Designing a minibinder for an HPr kinase/phosphorylase domain

This site posed a problem of mixed chemistry. A target helix carried nonpolar L135, V138 and L139 beside acidic E134, with basic R130 on an adjoining loop. A binder had to cover greasy side chains without stranding the charges next to them. The target was an HPr kinase/phosphorylase C-terminal domain-containing protein from Spiribacter.

Target sequence: MTQIPGTLVSVNGRGILLRGAAGMGKSDTVLMLLRDGHQLIADDAVDVTIAAGQLTGRSPAGTPGLLCLRGPGLFDVTRRFGPEATATSASIDWAVELTRERRPATSQTDWQSVVIAGIRIPQIALSPDRPVAELIQVLEVGTCD

Starting binder, 66 residues: MSAAELRRRAQALLIEIAFEEPGSPEARARFRQLVRKFVRAPKFPPELLKEIEAFIAWREEQRRKQ

The binder met the site with its first two helices and the loop between them. All structures were computer models, and effects on binding were predicted from them rather than measured. Every mutation was in the binder, and each variant was compared with the template, the best design up to that point.

Variant 1. R28S and F38M both altered helix 2. R28 had rested on target P131 and formed a salt bridge with E134, while F38 had covered target V138 and V141. The variant was expected to be a weaker binder and was dropped. S28 made no lasting contact, and M38 retained only V141. The lost charge pair was a plausible cause, though this variant alone could not separate the mutations.

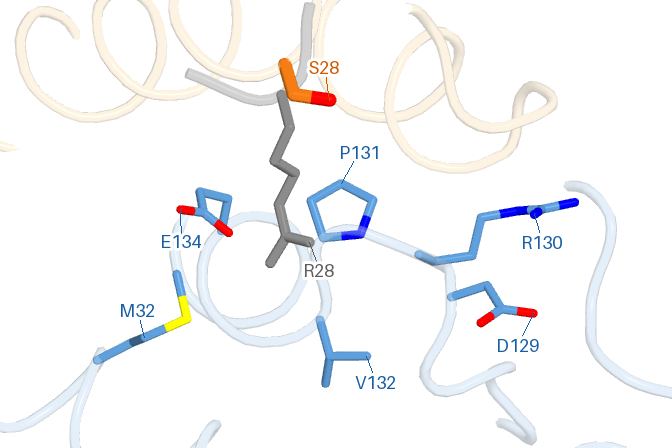
R28S near target P131 and E134, with the old side chain gray, the new one orange and target residues blue. Only one of the repeated predictions is pictured each time, with dashes for its possible hydrogen bonds; the text follows the consensus of the predictions, so the two can differ.

Variant 2. Q11V and E16P lay in helix 1, where Q11 had hydrogen-bonded to the backbone of target V138 and E16 had only grazed target Q108. Predicted binding was about unchanged, and the template stayed. V11 touched target G142, and P16 had no steady partner. Binder R7 gained a salt bridge with target D145, and binder F19 reached target A105 and T106, perhaps offsetting the lost hydrogen bond.

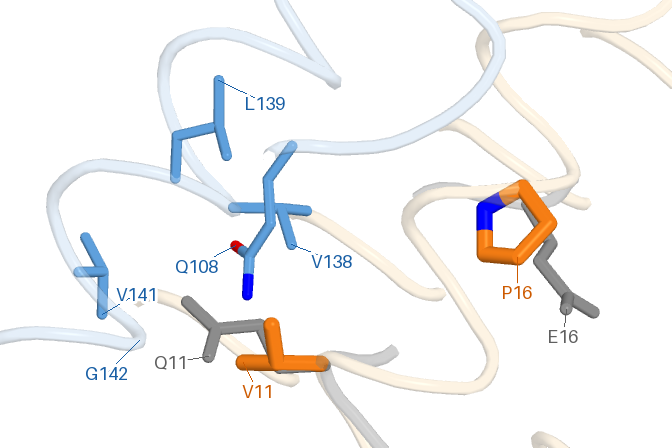
Q11V and E16P with target Q108, V138 and G142.

Variant 3. E20D shortened a loop residue whose backbone had hydrogen-bonded to target R130. The variant was expected to bind about as well as the template and was not kept. D20 only brushed R130, while binder A18 gained contact with target P131. That hydrogen bond was apparently dispensable.

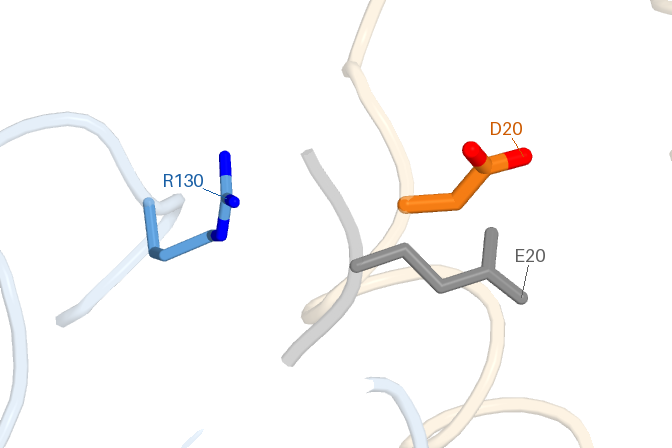
E20D beside target R130.

Variant 4. V35I added a carbon to a helix 2 residue seated against target E134 and V138. A far weaker binder was expected, so valine remained. I35 kept these neighbors and reached Q137, but binder F19 lost target Q108. Valine may already have filled the space, leaving even a small addition to shift the binder.

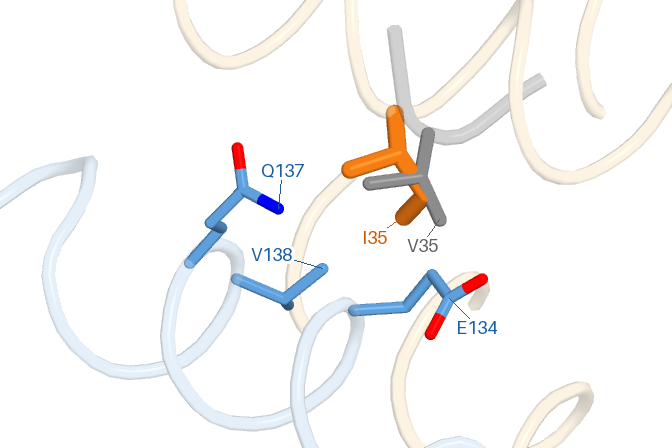
V35I among target E134, Q137 and V138.

Variant 5. F19E replaced a helix 1 ring that had packed against target Q108, T109, L126 and L135, its backbone hydrogen-bonded to R130. Predicted binding hardly moved, and the template stood. E19 gave up the leucines but kept the other contacts and added a hydrogen bond to the T109 backbone. Polar bonding seemed able to substitute for nonpolar packing here.

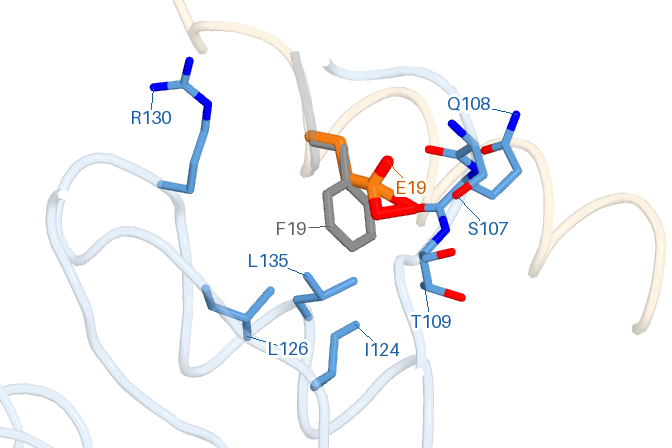
F19E with target Q108, T109, L126, R130 and L135.

Variant 6. V35K put a long, positive side chain where valine had touched target E134 and V138. This variant was expected to be a much weaker binder and was discarded. The model could not place the binder with confidence. Although lysine might have paired with E134, it probably needed too much room, and burying its charge would have been costly.

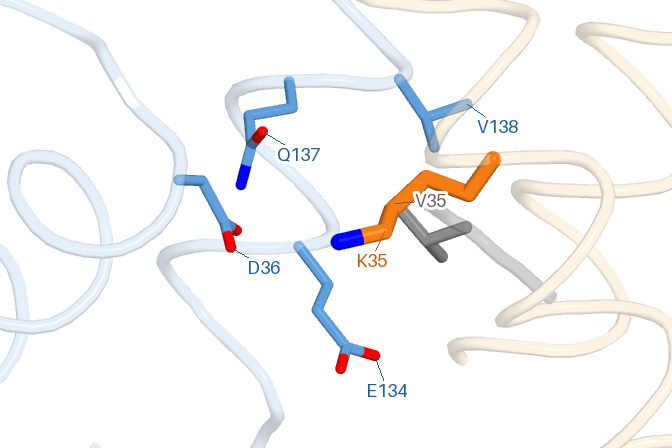
V35K with target D36, E134, Q137 and V138.

Variant 7. I15S and F19P both changed helix 1. I15 had covered target L135, V138 and L139, and F19 had spanned target Q108, T109, L126 and L135. The prediction was for a far weaker binder, and neither mutation was kept. S15 made a backbone hydrogen bond to target R130, and P19 leaned on the same arginine. Since F19E had been tolerated, losing the ring was an unlikely explanation by itself. Uncovering the nonpolar patch, distorting the helix with proline, or both seemed more likely.

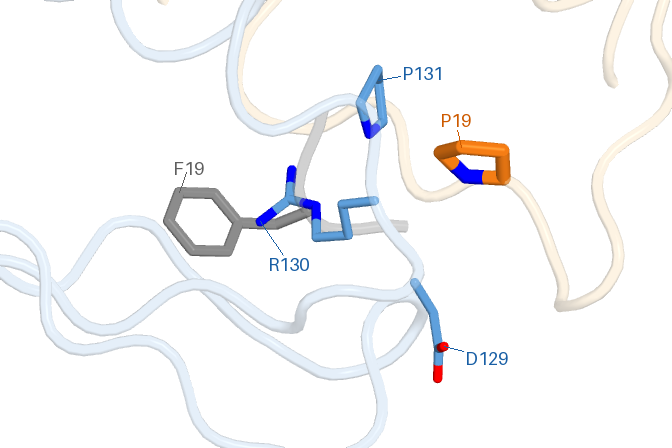
F19P near target D129, R130 and P131, with the old binder laid onto the new pose.

Variant 8. F38M, this time alone, removed the ring from target V138 and V141. The variant was expected to be neither stronger nor weaker, so F38 stayed. M38 had no steady contact, while binder Q11, A18 and F19 picked up target V138, P131 and A105, respectively. This tolerance pointed to R28S as the likely liability in variant 1.

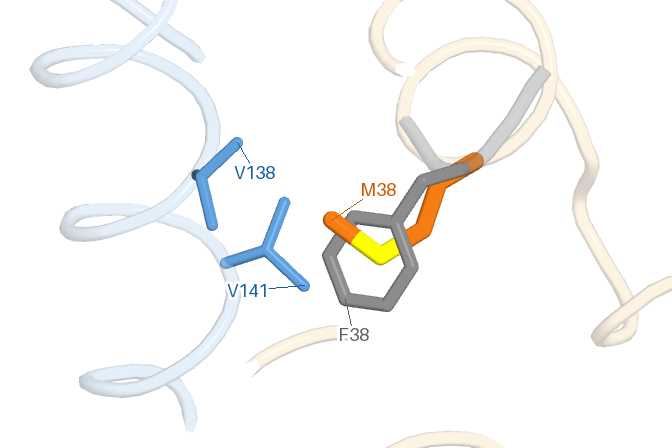
F38M beside target V138 and V141.

Variant 9. L14Y enlarged a helix 1 residue that had rested on target V138. The result was expected to be a far weaker binder and was set aside. Y14 still touched V138, as binder Q11 now did, while binder F19 lost target Q108. These modest changes did not explain so large a drop, though the rigid ring may have fitted poorly.

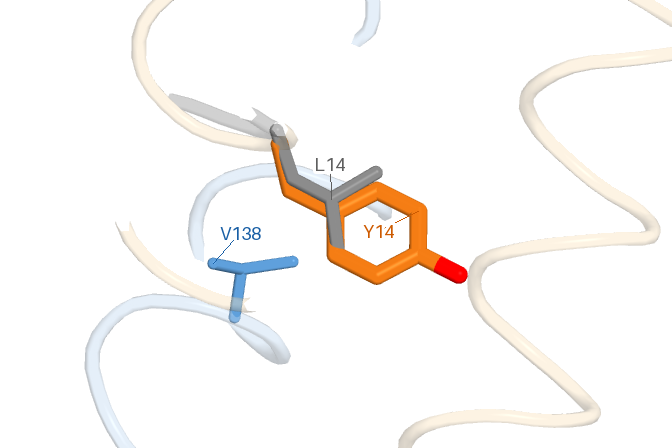
L14Y next to target V138.

Variant 10. A18P and V39M changed both helices. A18 had touched target L135, and V39 had met target Q137 and V141. A weaker binder was expected, and the template was retained. M39 preserved valine's contacts, but P18 had no steady partner. Binder I15 left target L135, and binder F19 traded target Q108 and L126 for P131. Proline, which cannot donate a helical hydrogen bond, may have disturbed helix 1, although neither mutation was tested alone.

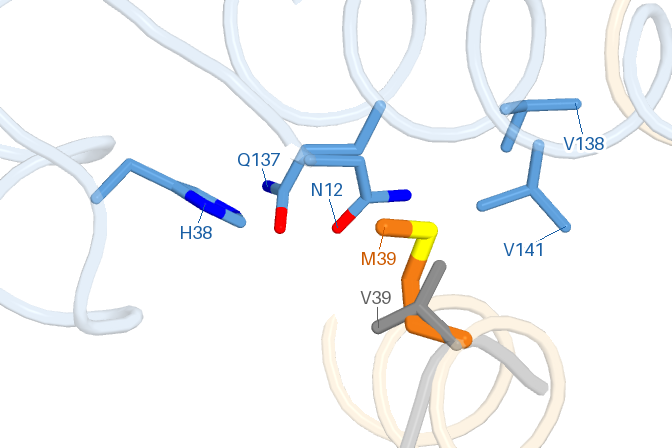
V39M near target Q137, V138 and V141.

Variant 11. R28N and V35R replaced the arginine that had met target P131 and E134 and the valine that had met E134 and V138. The pair was expected to make a much weaker binder and was rejected. No reliable binding arrangement emerged. Blame could not be divided, but the result fitted the earlier signs that position 35 had no spare room.

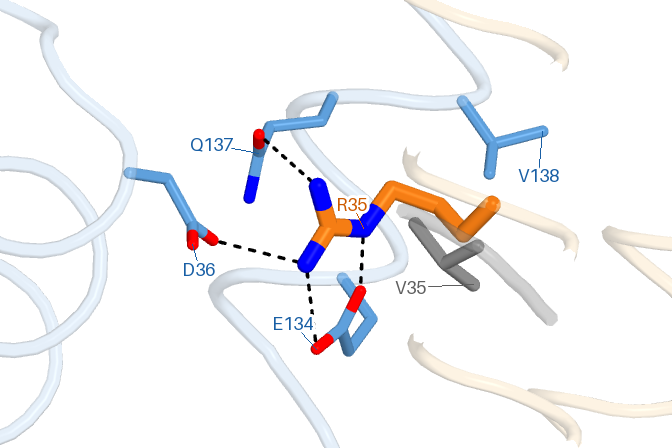
V35R with target D36, E134, Q137 and V138.

Variant 12. E20I removed the charge from the loop residue whose backbone had bonded to target R130. Expected binding stayed roughly level, and the mutation was not adopted. I20 made only glancing contact with R130, while binder F19 gained target A105 and T106. Together with E20D, this suggested that the side chain here mattered little.

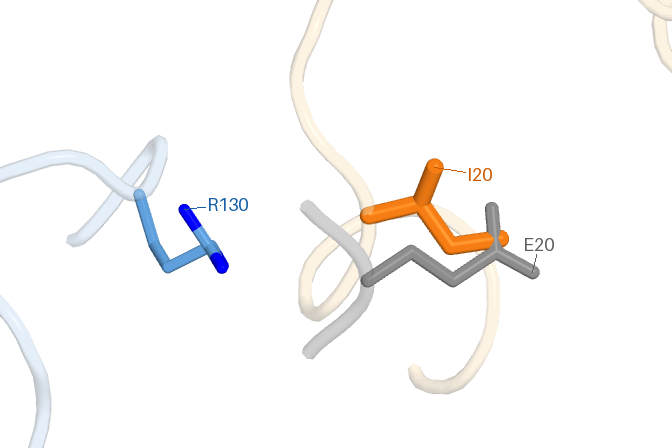
E20I beside target R130.

Variant 13. R40I replaced a helix 2 arginine that had scarcely reached target D36. The variant was expected to be a stronger binder and became the template. I40 itself made no steady contact. Binder R36 now packed against target D36, and binder R32 lost its salt bridge with target E134. The contacts offered no clear explanation, although removing a charge may have let the nearby arginines settle differently.

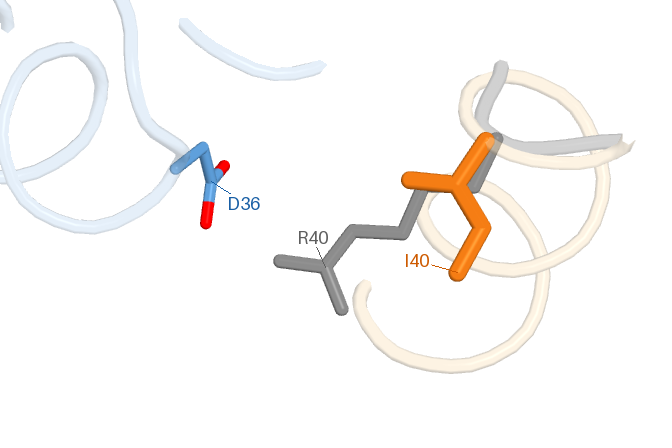
R40I near target D36.

Variant 14. Q11K and E21P were added to the R40I template. Q11 had hydrogen-bonded to the backbone of target V138, and E21, in the loop, had grazed target R130. Again a stronger binder was expected, and both mutations were carried forward. K11 lay along target V138, L139 and T143 and hydrogen-bonded to the V141 backbone. P21 packed against R130, while binder E20 lost its bond to that residue. Lysine's hydrocarbon stem and charged tip seemed suited to this helix end, and proline may have stiffened the loop, but their contributions were not separated.

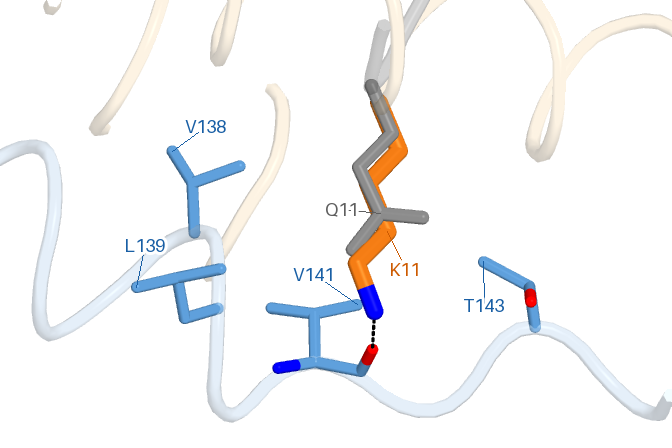
Q11K among target V138, L139, V141 and T143.

Variant 15. R32F changed a helix 2 arginine that had packed against target M32 and E134 and paired with D36, despite lying near the like-charged target R35. The variant was expected to be a far weaker binder, so R32 stayed. F32 touched only E134, and binder R8 gained target T143. Losing the salt bridge and the M32 contact apparently outweighed any relief from charge repulsion.

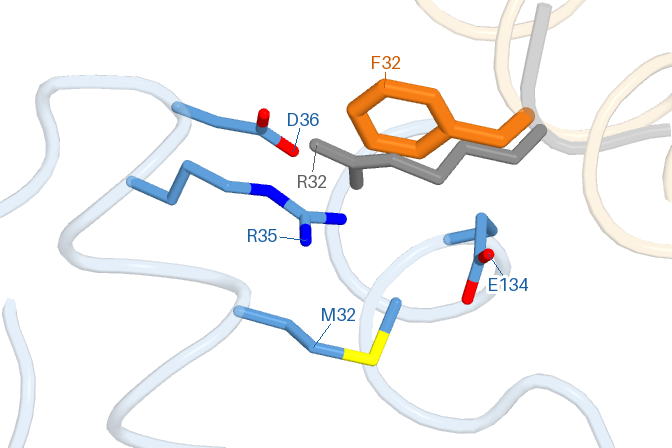
R32F with target M32, R35, D36 and E134.

Variant 16. R28M removed the charge from the residue that had rested on target P131 and paired with E134. This was expected to be a weaker binder, and the template was kept. M28 still touched P131, and binder R32 regained its bridge to E134, but binder K11, P21 and F31 lost target T143, R130 and E134, respectively. In keeping with the serine and asparagine variants, position 28 seemed to need arginine's charge as well as its reach.

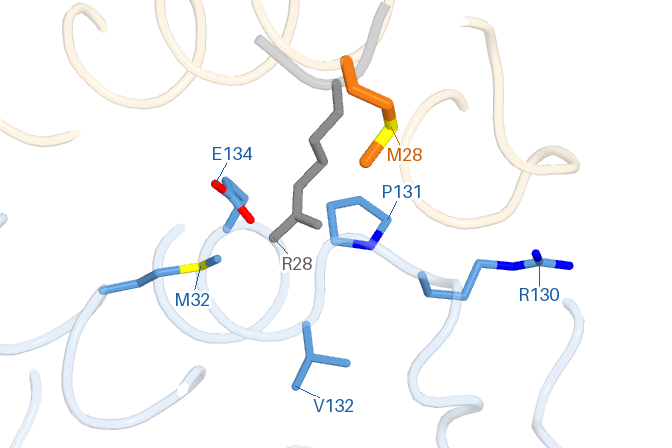
R28M near target R130, P131 and E134.

The best design was variant 14, carrying Q11K, E21P and R40I. It had a confidently modelled interface and was expected to be a far stronger binder than the starting design.

Final binder: MSAAELRRRAKALLIEIAFEPPGSPEARARFRQLVRKFVIAPKFPPELLKEIEAFIAWREEQRRKQ

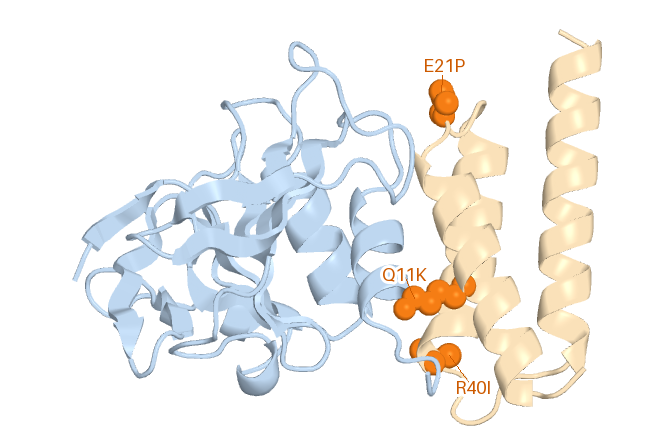
The final complex, with the target pale blue, the binder pale orange and side chains that differ from the start as orange spheres.

Overall, the predictions favored a closely fitted nonpolar center with charged partners around it. Binder L14, I15, A18 and V35 covered the target's L135, V138 and L139 patch, and valine outperformed every larger residue tried at 35. Arginines at binder positions 28 and 32 suited target E134 and D36. Lysine at 11 and proline at 21 were favored as a pair, and isoleucine was preferred to arginine at 40. Position 19 accepted a ring or a hydrogen-bonding glutamate, while 20 and 38 tolerated the changes tried. The predictions argued against extra bulk at 14 or 35, against uncharged replacements at 28 or 32 and, less certainly, against serine at 15 or proline at 18 or 19.